Side chains at the interface of an antibody and an N-acetyltransferase

A lone cysteine sits in a loop of this N-acetyltransferase, just ahead of a helix, on a surface that mixes hydrophobic and charged residues. The binder facing it is an antibody Fv. All structures and outcomes here are computed predictions, untested by experiment.

The target sequence: MTIQYLEGKHRFYVPGLAGEPDVAEVTFQREGDNIGIIDHIYVNPNYRGQGIAEHLFELAVEKLKQEGRKIIPVCSYAKVQFERKTHLQHLLVKE

The starting design: VH: QVQLQQSGPRLVRPSQTLSLTCAISGDSSTSKIILWSWIRQSPSRGLEWLGRTFYVEGIINKYAVSVESRITVNPDTSRNQFTLQLNSVTPEDTALYYCARGLFGIKFPNYFEYWGQGTLVTVSS VL: QSALTQPASVSGSPGQSITISCTGTSSIFEGYNDVHWYQQHPDKAPKVLLYEVSKRPSGVSSRFSGSKSGNTASLTISGLQAEDQADYHCQSYEGGLVTVFGGGTKLTVL

Modelled complex:
Amino acid sequence: MTIQYLEGKHRFYVPGLAGEPDVAEVTFQREGDNIGIIDHIYVNPNYRGQGIAEHLFELAVEKLKQEGRKIIPVCSYAKVQFERKTHLQHLLVKE
Amino acid sequence: QVQLQQSGPRLVRPSQTLSLTCAISGDSSTSKIILWSWIRQSPSRGLEWLGRTFYVEGIINKYAVSVESRITVNPDTSRNQFTLQLNSVTPEDTALYYCARGLFGIKFPNYFEYWGQGTLVTVSS
Amino acid sequence: QSALTQPASVSGSPGQSITISCTGTSSIFEGYNDVHWYQQHPDKAPKVLLYEVSKRPSGVSSRFSGSKSGNTASLTISGLQAEDQADYHCQSYEGGLVTVFGGGTKLTVL
Repeated sequence: MTIQYLEGKHRFYVPGLAGEPDVAEVTFQREGDNIGIIDHIYVNPNYRGQGIAEHLFELAVEKLKQEGRKIIPVCSYAKVQFERKTHLQHLLVKE
Repeated sequence: QVQLQQSGPRLVRPSQTLSLTCAISGDSSTSKIILWSWIRQSPSRGLEWLGRTFYVEGIINKYAVSVESRITVNPDTSRNQFTLQLNSVTPEDTALYYCARGLFGIKFPNYFEYWGQGTLVTVSS
Repeated sequence: QSALTQPASVSGSPGQSITISCTGTSSIFEGYNDVHWYQQHPDKAPKVLLYEVSKRPSGVSSRFSGSKSGNTASLTISGLQAEDQADYHCQSYEGGLVTVFGGGTKLTVL
């Protein structure tokens, strides 16, 4: 089964079947000209274990990077991903 | 060590502007992701977040939808203070007002660690 | 109104265990661990009790524990003591770093 990832203004998501809720999403916010906040990642429990959350995370990071923004991860999944993926840490807002 | 000290009036008339100040002492933060927030509490609404300000590379504010047309938060990082202005108050704005500080980012748990002592503001004629 | 629902009050006797629930929408809780708990005694500001569901800051007794299952986070207080009588608030975030609090739970120790 092919997972289809769609882009919204403040998110990437996997749509549900017609009339059903979306299967998964990552949301982000733009703060000022130079900052992006990754604030939420959700995956329907029935779809877990397929790499959906990681792919959504990667899409959000790439979008914010393309916009020249430094990133503040707020949700716990995003924090763990940045801790594990040291090659992405240069994109974080520095302390 | 870190202390948030609030000041401001306790009685405000309807239609006026409520102004409160929060002074921070006892620590000089090295983090670039400091959130200063205003939160109020009433018996009918419990704790209600009003808004926050970031100091990252400039001032970035966000406010609760319920008050966004009337609220301004003004940070003064040079004095380690920030203020709340809430315009056009009504008796429904009567509440105990708190300022609070949190740190955000990969190494921070994103909760409000430090709170002011609270300022009970009554809006009445 | 609030995205987080707590019981208005709970009570227990010294030595017992009690649990306070905080129920959110599926988008807040099913994904990831963004729930914090605050304890508030009369005439005092709230103080963080637990963060990220179950983690305790330094100085918080192990009598306080937290869990999350589905859309409900729970605060459990074991070995109930008189000083545990207080208000308890859960807190999380909606999108855009919008902070949300539960309505609060008053704990009475009988």

Binder residues are marked VH or VL, and unmarked residues belong to the target. Numbering runs sequentially along each chain. Each variant is made from the current lead, initially the starting design, and compared with it.

Do VL D34→T and VL G96→T make the binder stickier? The aspartate grazes V74 and S76, and the glycine's backbone hydrogen-bonds to D39. No, the variant is predicted to be far less sticky. It cannot be placed reliably on the target, so contacts offer no explanation, though a branched side chain may not fit where glycine sits.

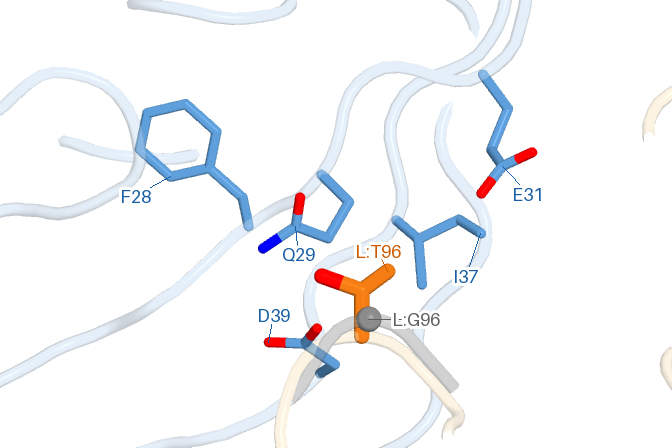
VL G96→T, overlaid on the lead's pose, with the old residue gray, the new one orange and target Q29, I37 and D39 blue. The close-ups each come from a single predicted structure, whose polar contacts are dashed; the description keeps to bonds found in a majority of the models.

VH T30→Y with VH I106→M: keep or toss? The threonine brushes E95, while the isoleucine rests against P73 and L92. Either would do, as predicted binding is about the same, and the lead stays. The tyrosine finds no lasting partner. Methionine keeps both contacts, reaches K79, F82 and E83, and bonds through its backbone to E95, so more contacts need not mean a better design.

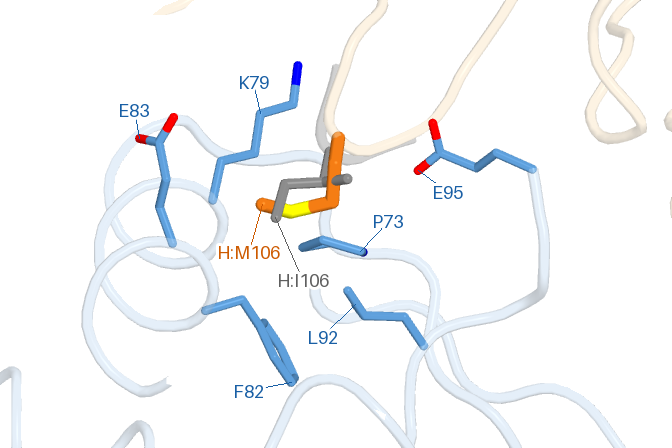
VH I106→M among target P73, K79, F82, E83, L92 and E95.

Plainly, do VL S26→I and VL G31→Q help or harm? The serine has no regular contact, and the glycine skims I41 and Y42. Neither, really, in the prediction, so both are left behind. Isoleucine stays unengaged and glutamine leans on R48. That gain may be offset by lost backbone bonds from VL S27 to H40 and VL E30 to R48.

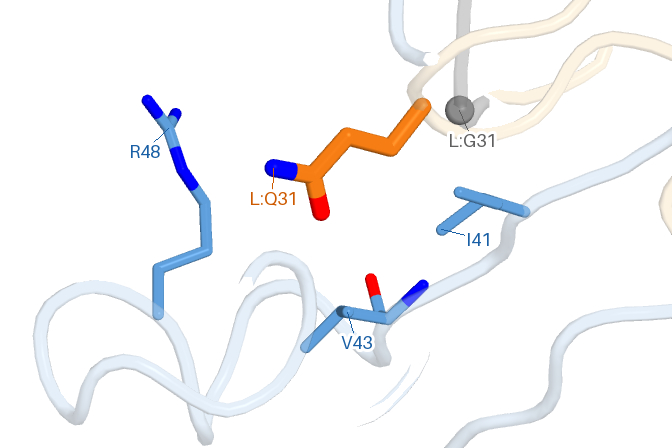
VL G31→Q beside target I41, V43 and R48.

Are VL Y32→R and VL G95→T favourable or unfavourable? The tyrosine lies against I41 and Y77, and the glycine only just meets D39. The pair looks neutral for computed binding and is not adopted. Arginine hydrogen-bonds to the D39 backbone and threonine meets Q29, perhaps a fair exchange for the ring's packing.

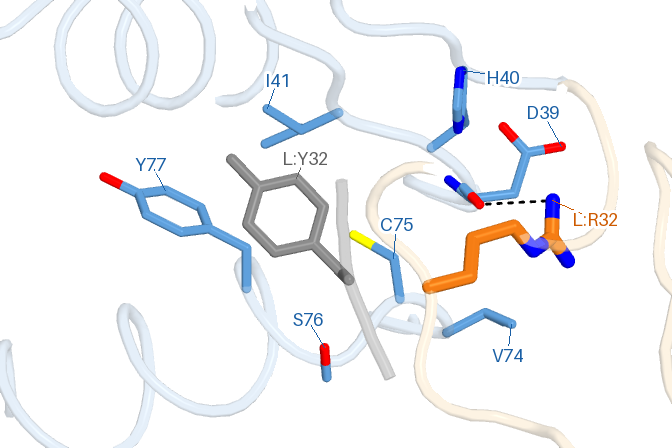
VL Y32→R with target D39, I41, C75 and Y77.

How would you rate VH K107→V with VL E30→V: helpful, hurtful or neutral? The lysine grazes E95. The glutamate rests on Y42 and hydrogen-bonds to it, while its backbone bonds to R48. The prediction is neutral, and the lead stands. VH V107 still grazes E95, but VL V30 loses the glutamate's contacts. VL F29 settles against Y42, which may compensate.

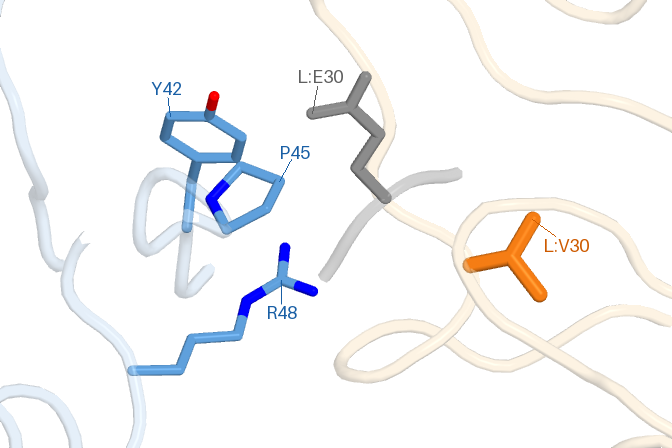
VL E30→V near target Y42, P45 and R48.

Could you check whether VH G105→W with VL L97→V makes a better binder than the current lead? The glycine lightly touches K79, and the leucine covers I37 and V74. No, it is predicted to be a poorer binder, and no dependable pose emerges. Valine may be too short for that hydrophobic patch, or tryptophan too bulky for its place in the loop.

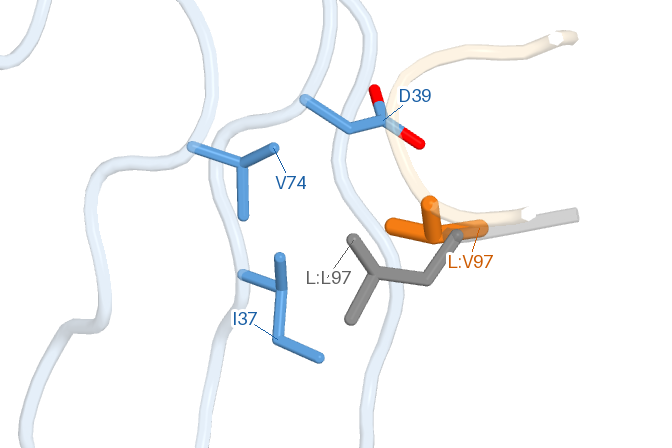
VL L97→V with target I37, D39 and V74.

Do VH K107→N and VH P109→E add stickiness? The lysine makes glancing contact with E95, as the proline does with K79. No, the modelled binder is less sticky. Neither new residue engages the target, and VH N110 loses its bond to the V74 backbone. Since valine is tolerated at VH 107, the likelier cause is losing a proline that shapes the loop, though the pair leaves this open.

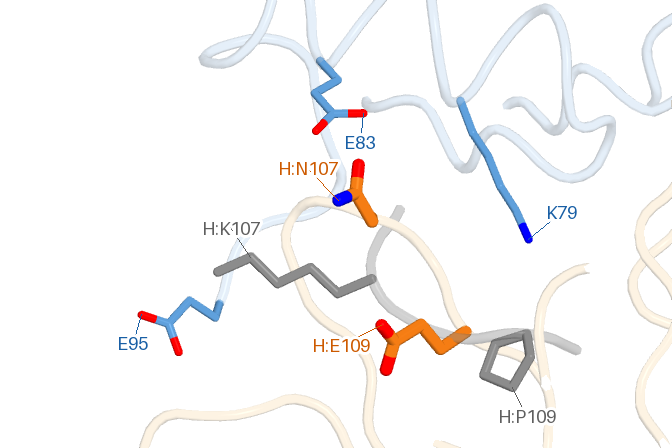
VH K107→N and VH P109→E near target K79, E83 and E95.

Would you keep or toss VH R52→L with VL N33→F? The arginine forms a salt bridge with E31, and the asparagine's backbone bonds to S76. Either, since expected binding hardly moves, and the lead is retained. Leucine has no stable contact and phenylalanine merely brushes H40. Neighbours seem to cover for them, with VH K62 pairing with E31 and VL D34 bonding to the S76 backbone.

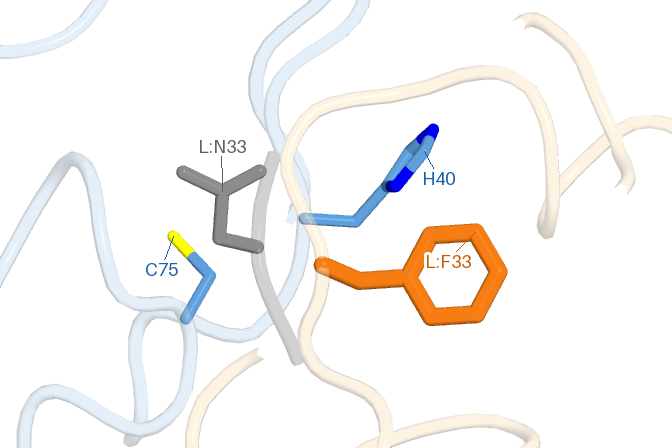
VL N33→F near target H40 and C75, with the old binder overlaid on the new pose.

Do VH I106→K and VL G96→L help or harm? The isoleucine sits on P73 and L92, and the glycine supplies the backbone bond to D39. They harm predicted binding, leaving no trustworthy pose to inspect. A charge on a hydrophobic patch could be responsible, as could crowding at the glycine position.

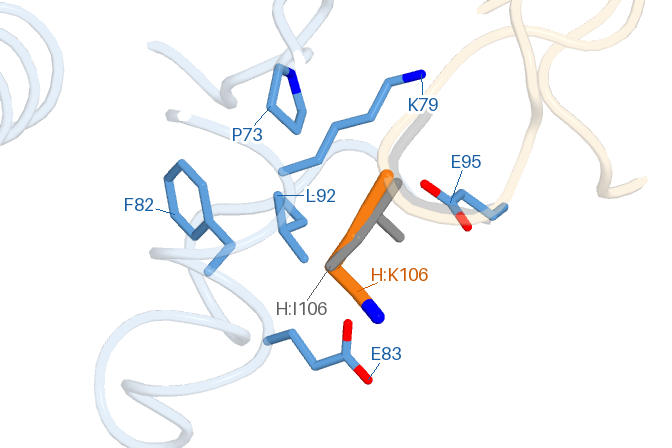
VH I106→K with target P73, K79, F82, E83 and L92.

Is VH N110→E with VL L97→K favourable or unfavourable? The asparagine bonds to the V74 backbone, and the leucine presses on I37 and V74. It is strongly unfavourable for computed binding. The pose is uncertain, but chemistry suggests two costs: glutamate cannot donate a hydrogen bond as asparagine can, and lysine brings charge to a greasy surface.

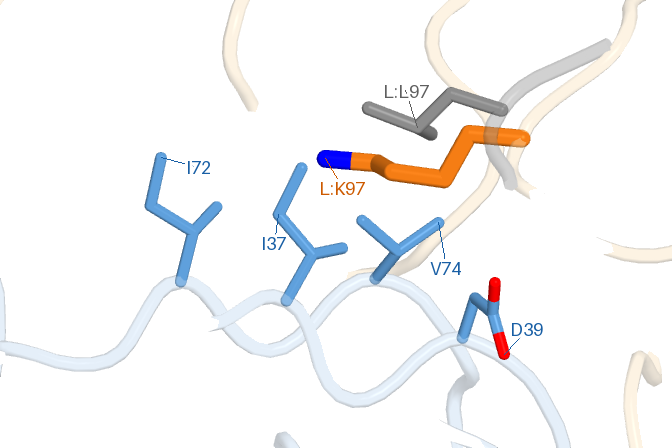
VL L97→K, overlaid on the lead's pose, with target I37, D39, I72 and V74.

Do VL F29→L and VL Y32→S make the binder stickier? The phenylalanine has no consistent contact, and the tyrosine lies on I41 and Y77. Yes, it is predicted to be far stickier, and this variant becomes the current lead. Serine nestles against C75 and hydrogen-bonds to the I41 backbone through both its own backbone and its hydroxyl. Elsewhere VL D34 bonds to S76, VH N110 to K79 and VH K62 to E31. A small residue probably lets the loop approach the target strand as tyrosine and arginine cannot, although the leucine, itself out of contact, may help shape the loop.

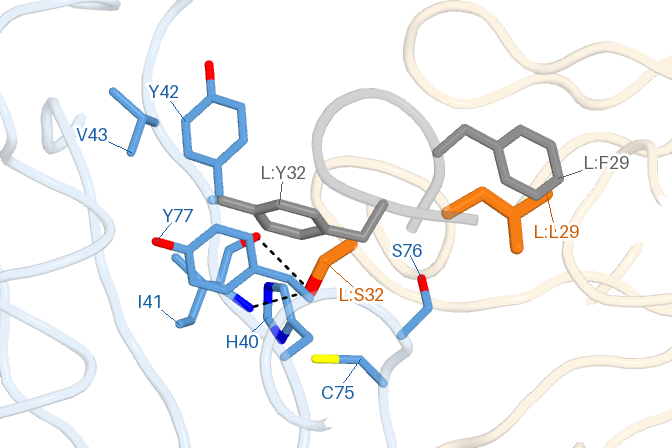
VL Y32→S and VL F29→L with target I41, Y42, C75 and Y77.

VL N33→L with VL D34→S: keep or toss? In the current lead the asparagine rests on H40, and the aspartate bonds to both the backbone and the side chain of S76. Toss, because predicted binding worsens sharply. Leucine moves against S76, serine bonds to the V74 backbone, and VL S32 loses its bonds to I41. The aspartate may anchor this loop, which would also fit the earlier variant with threonine there.

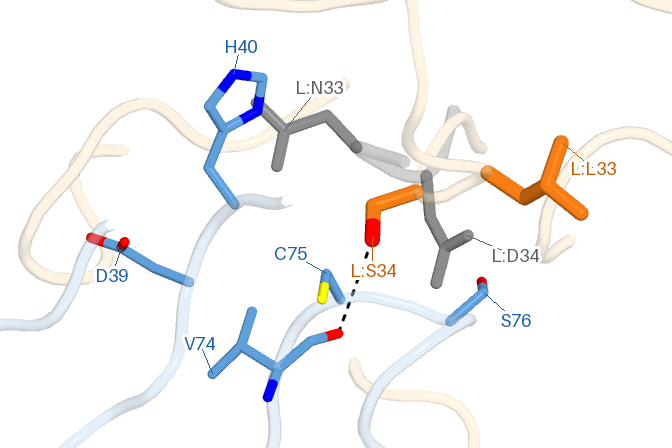
VL D34→S and VL N33→L with target H40, V74, C75 and S76.

Put plainly, do VH G58→Q and VH F104→L help or harm? The glycine has no settled contact, and the phenylalanine skims I72 and V74. They help modelled binding, and both pass into the current lead. Glutamine grazes target N34 and leucine grazes I72, while VH I106 regains P73 and VH K62 lets go of E31. These modest shifts do not clearly explain the gain.

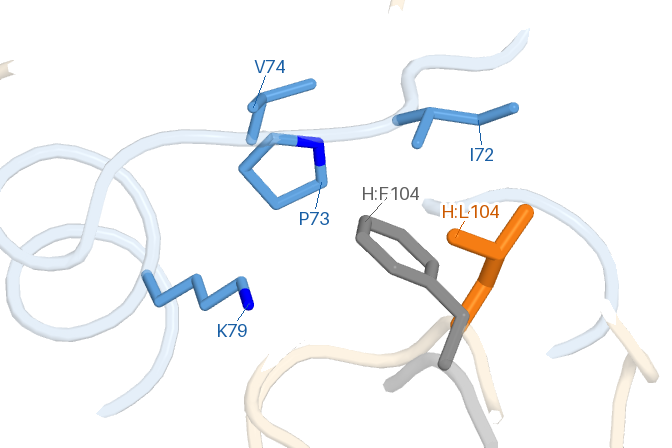
VH F104→L beside target I72, P73, V74 and K79.

Are VL Y93→F and VL G96→I favourable or unfavourable? The tyrosine now lies against V74, and the glycine still bonds to D39. The prediction is strongly unfavourable. Phenylalanine loses V74, isoleucine meets Q29 and I37 without the D39 bond, and the salt bridge from VH R52 to E31 breaks. Threonine, leucine and isoleucine at VL 96 all accompany losses, suggesting a need for glycine, though none is tested alone.

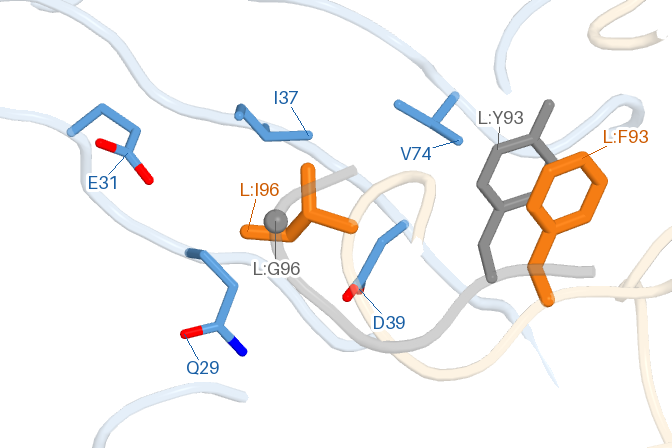
VL G96→I and VL Y93→F with target Q29, E31, I37, D39 and V74.

How do VH I60→Y and VL S32→T rate: helpful, hurtful or neutral? The isoleucine touches E31, while the serine bonds to I41 and sits against C75. They are predicted to help, and both join the current lead. Tyrosine spans E31 and I35, and VH K62 recovers its salt bridge. Threonine preserves the bonds to I41 while fitting against I41, C75 and Y77, probably through its extra methyl group. Either replacement could account for the gain.

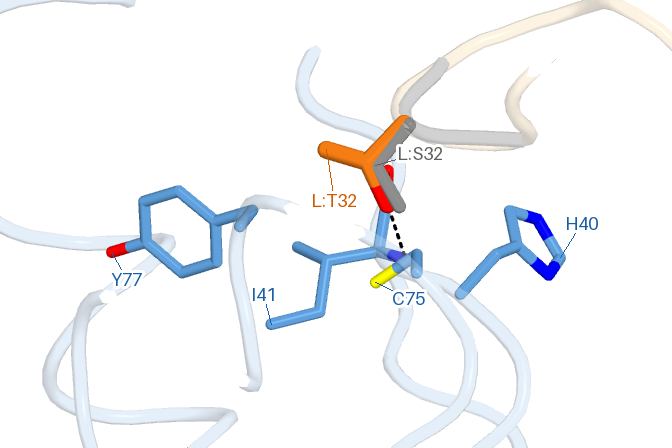
VL S32→T with target H40, I41, C75 and Y77.

Could you judge whether VH I106→E with VH F108→E binds better than the current lead? The isoleucine lies among P73, K79, E83 and L92, and the phenylalanine's backbone bonds to K79. No, it is expected to be a far poorer binder. VH E106 gives up P73 and K79 but contacts F82, E83 and L92, bonding to the E83 backbone, while VH E108 scarcely reaches K79. Added negative charge near E83 and lost hydrophobic surface are plausible causes.

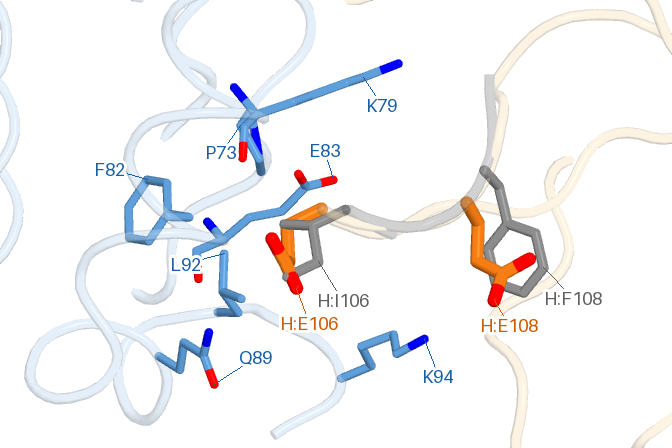
VH I106→E and VH F108→E with target P73, K79, F82, E83 and L92.

The best design overall carries VH G58→Q, VH I60→Y, VH F104→L, VL F29→L and VL Y32→T, and its predicted binding is far better than that of the starting design.

Its sequence is: VH: QVQLQQSGPRLVRPSQTLSLTCAISGDSSTSKIILWSWIRQSPSRGLEWLGRTFYVEQIYNKYAVSVESRITVNPDTSRNQFTLQLNSVTPEDTALYYCARGLLGIKFPNYFEYWGQGTLVTVSS VL: QSALTQPASVSGSPGQSITISCTGTSSILEGTNDVHWYQQHPDKAPKVLLYEVSKRPSGVSSRFSGSKSGNTASLTISGLQAEDQADYHCQSYEGGLVTVFGGGTKLTVL

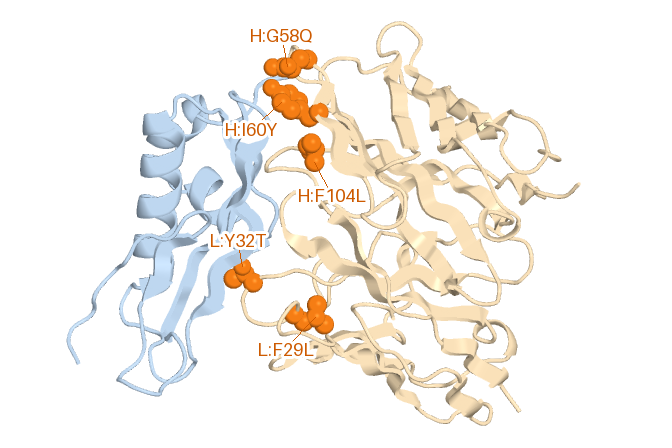
The whole final complex, with the target pale blue, the binder pale orange and the side chains that differ from the start as orange spheres.

Against this target, the predictions favor a small hydroxyl-bearing residue at VL 32, with threonine in the best design, bonded to the I41 backbone and tucked beside C75 and Y77. Around it they favor aspartate at VL 34 for S76, glycine at VL 96 for D39, and leucine at VL 97 with tyrosine at VL 93 against V74. In VH they favor a hydrophobic side chain at 106 for P73 and L92, with VH F108 and VH N110 hydrogen-bonding to K79. Target E31 is met by VH Y60 and the positive charges of VH R52 and VH K62.

The predictions argue against bulk at VL 96, charge at VH 106 or VL 97, glutamate at VH 108 to 110, and giving up the aspartate at VL 34. They are more forgiving at VH 30 and at VL 26, 30 and 31. Because every variant changes two residues together, each preference for a single position remains an inference.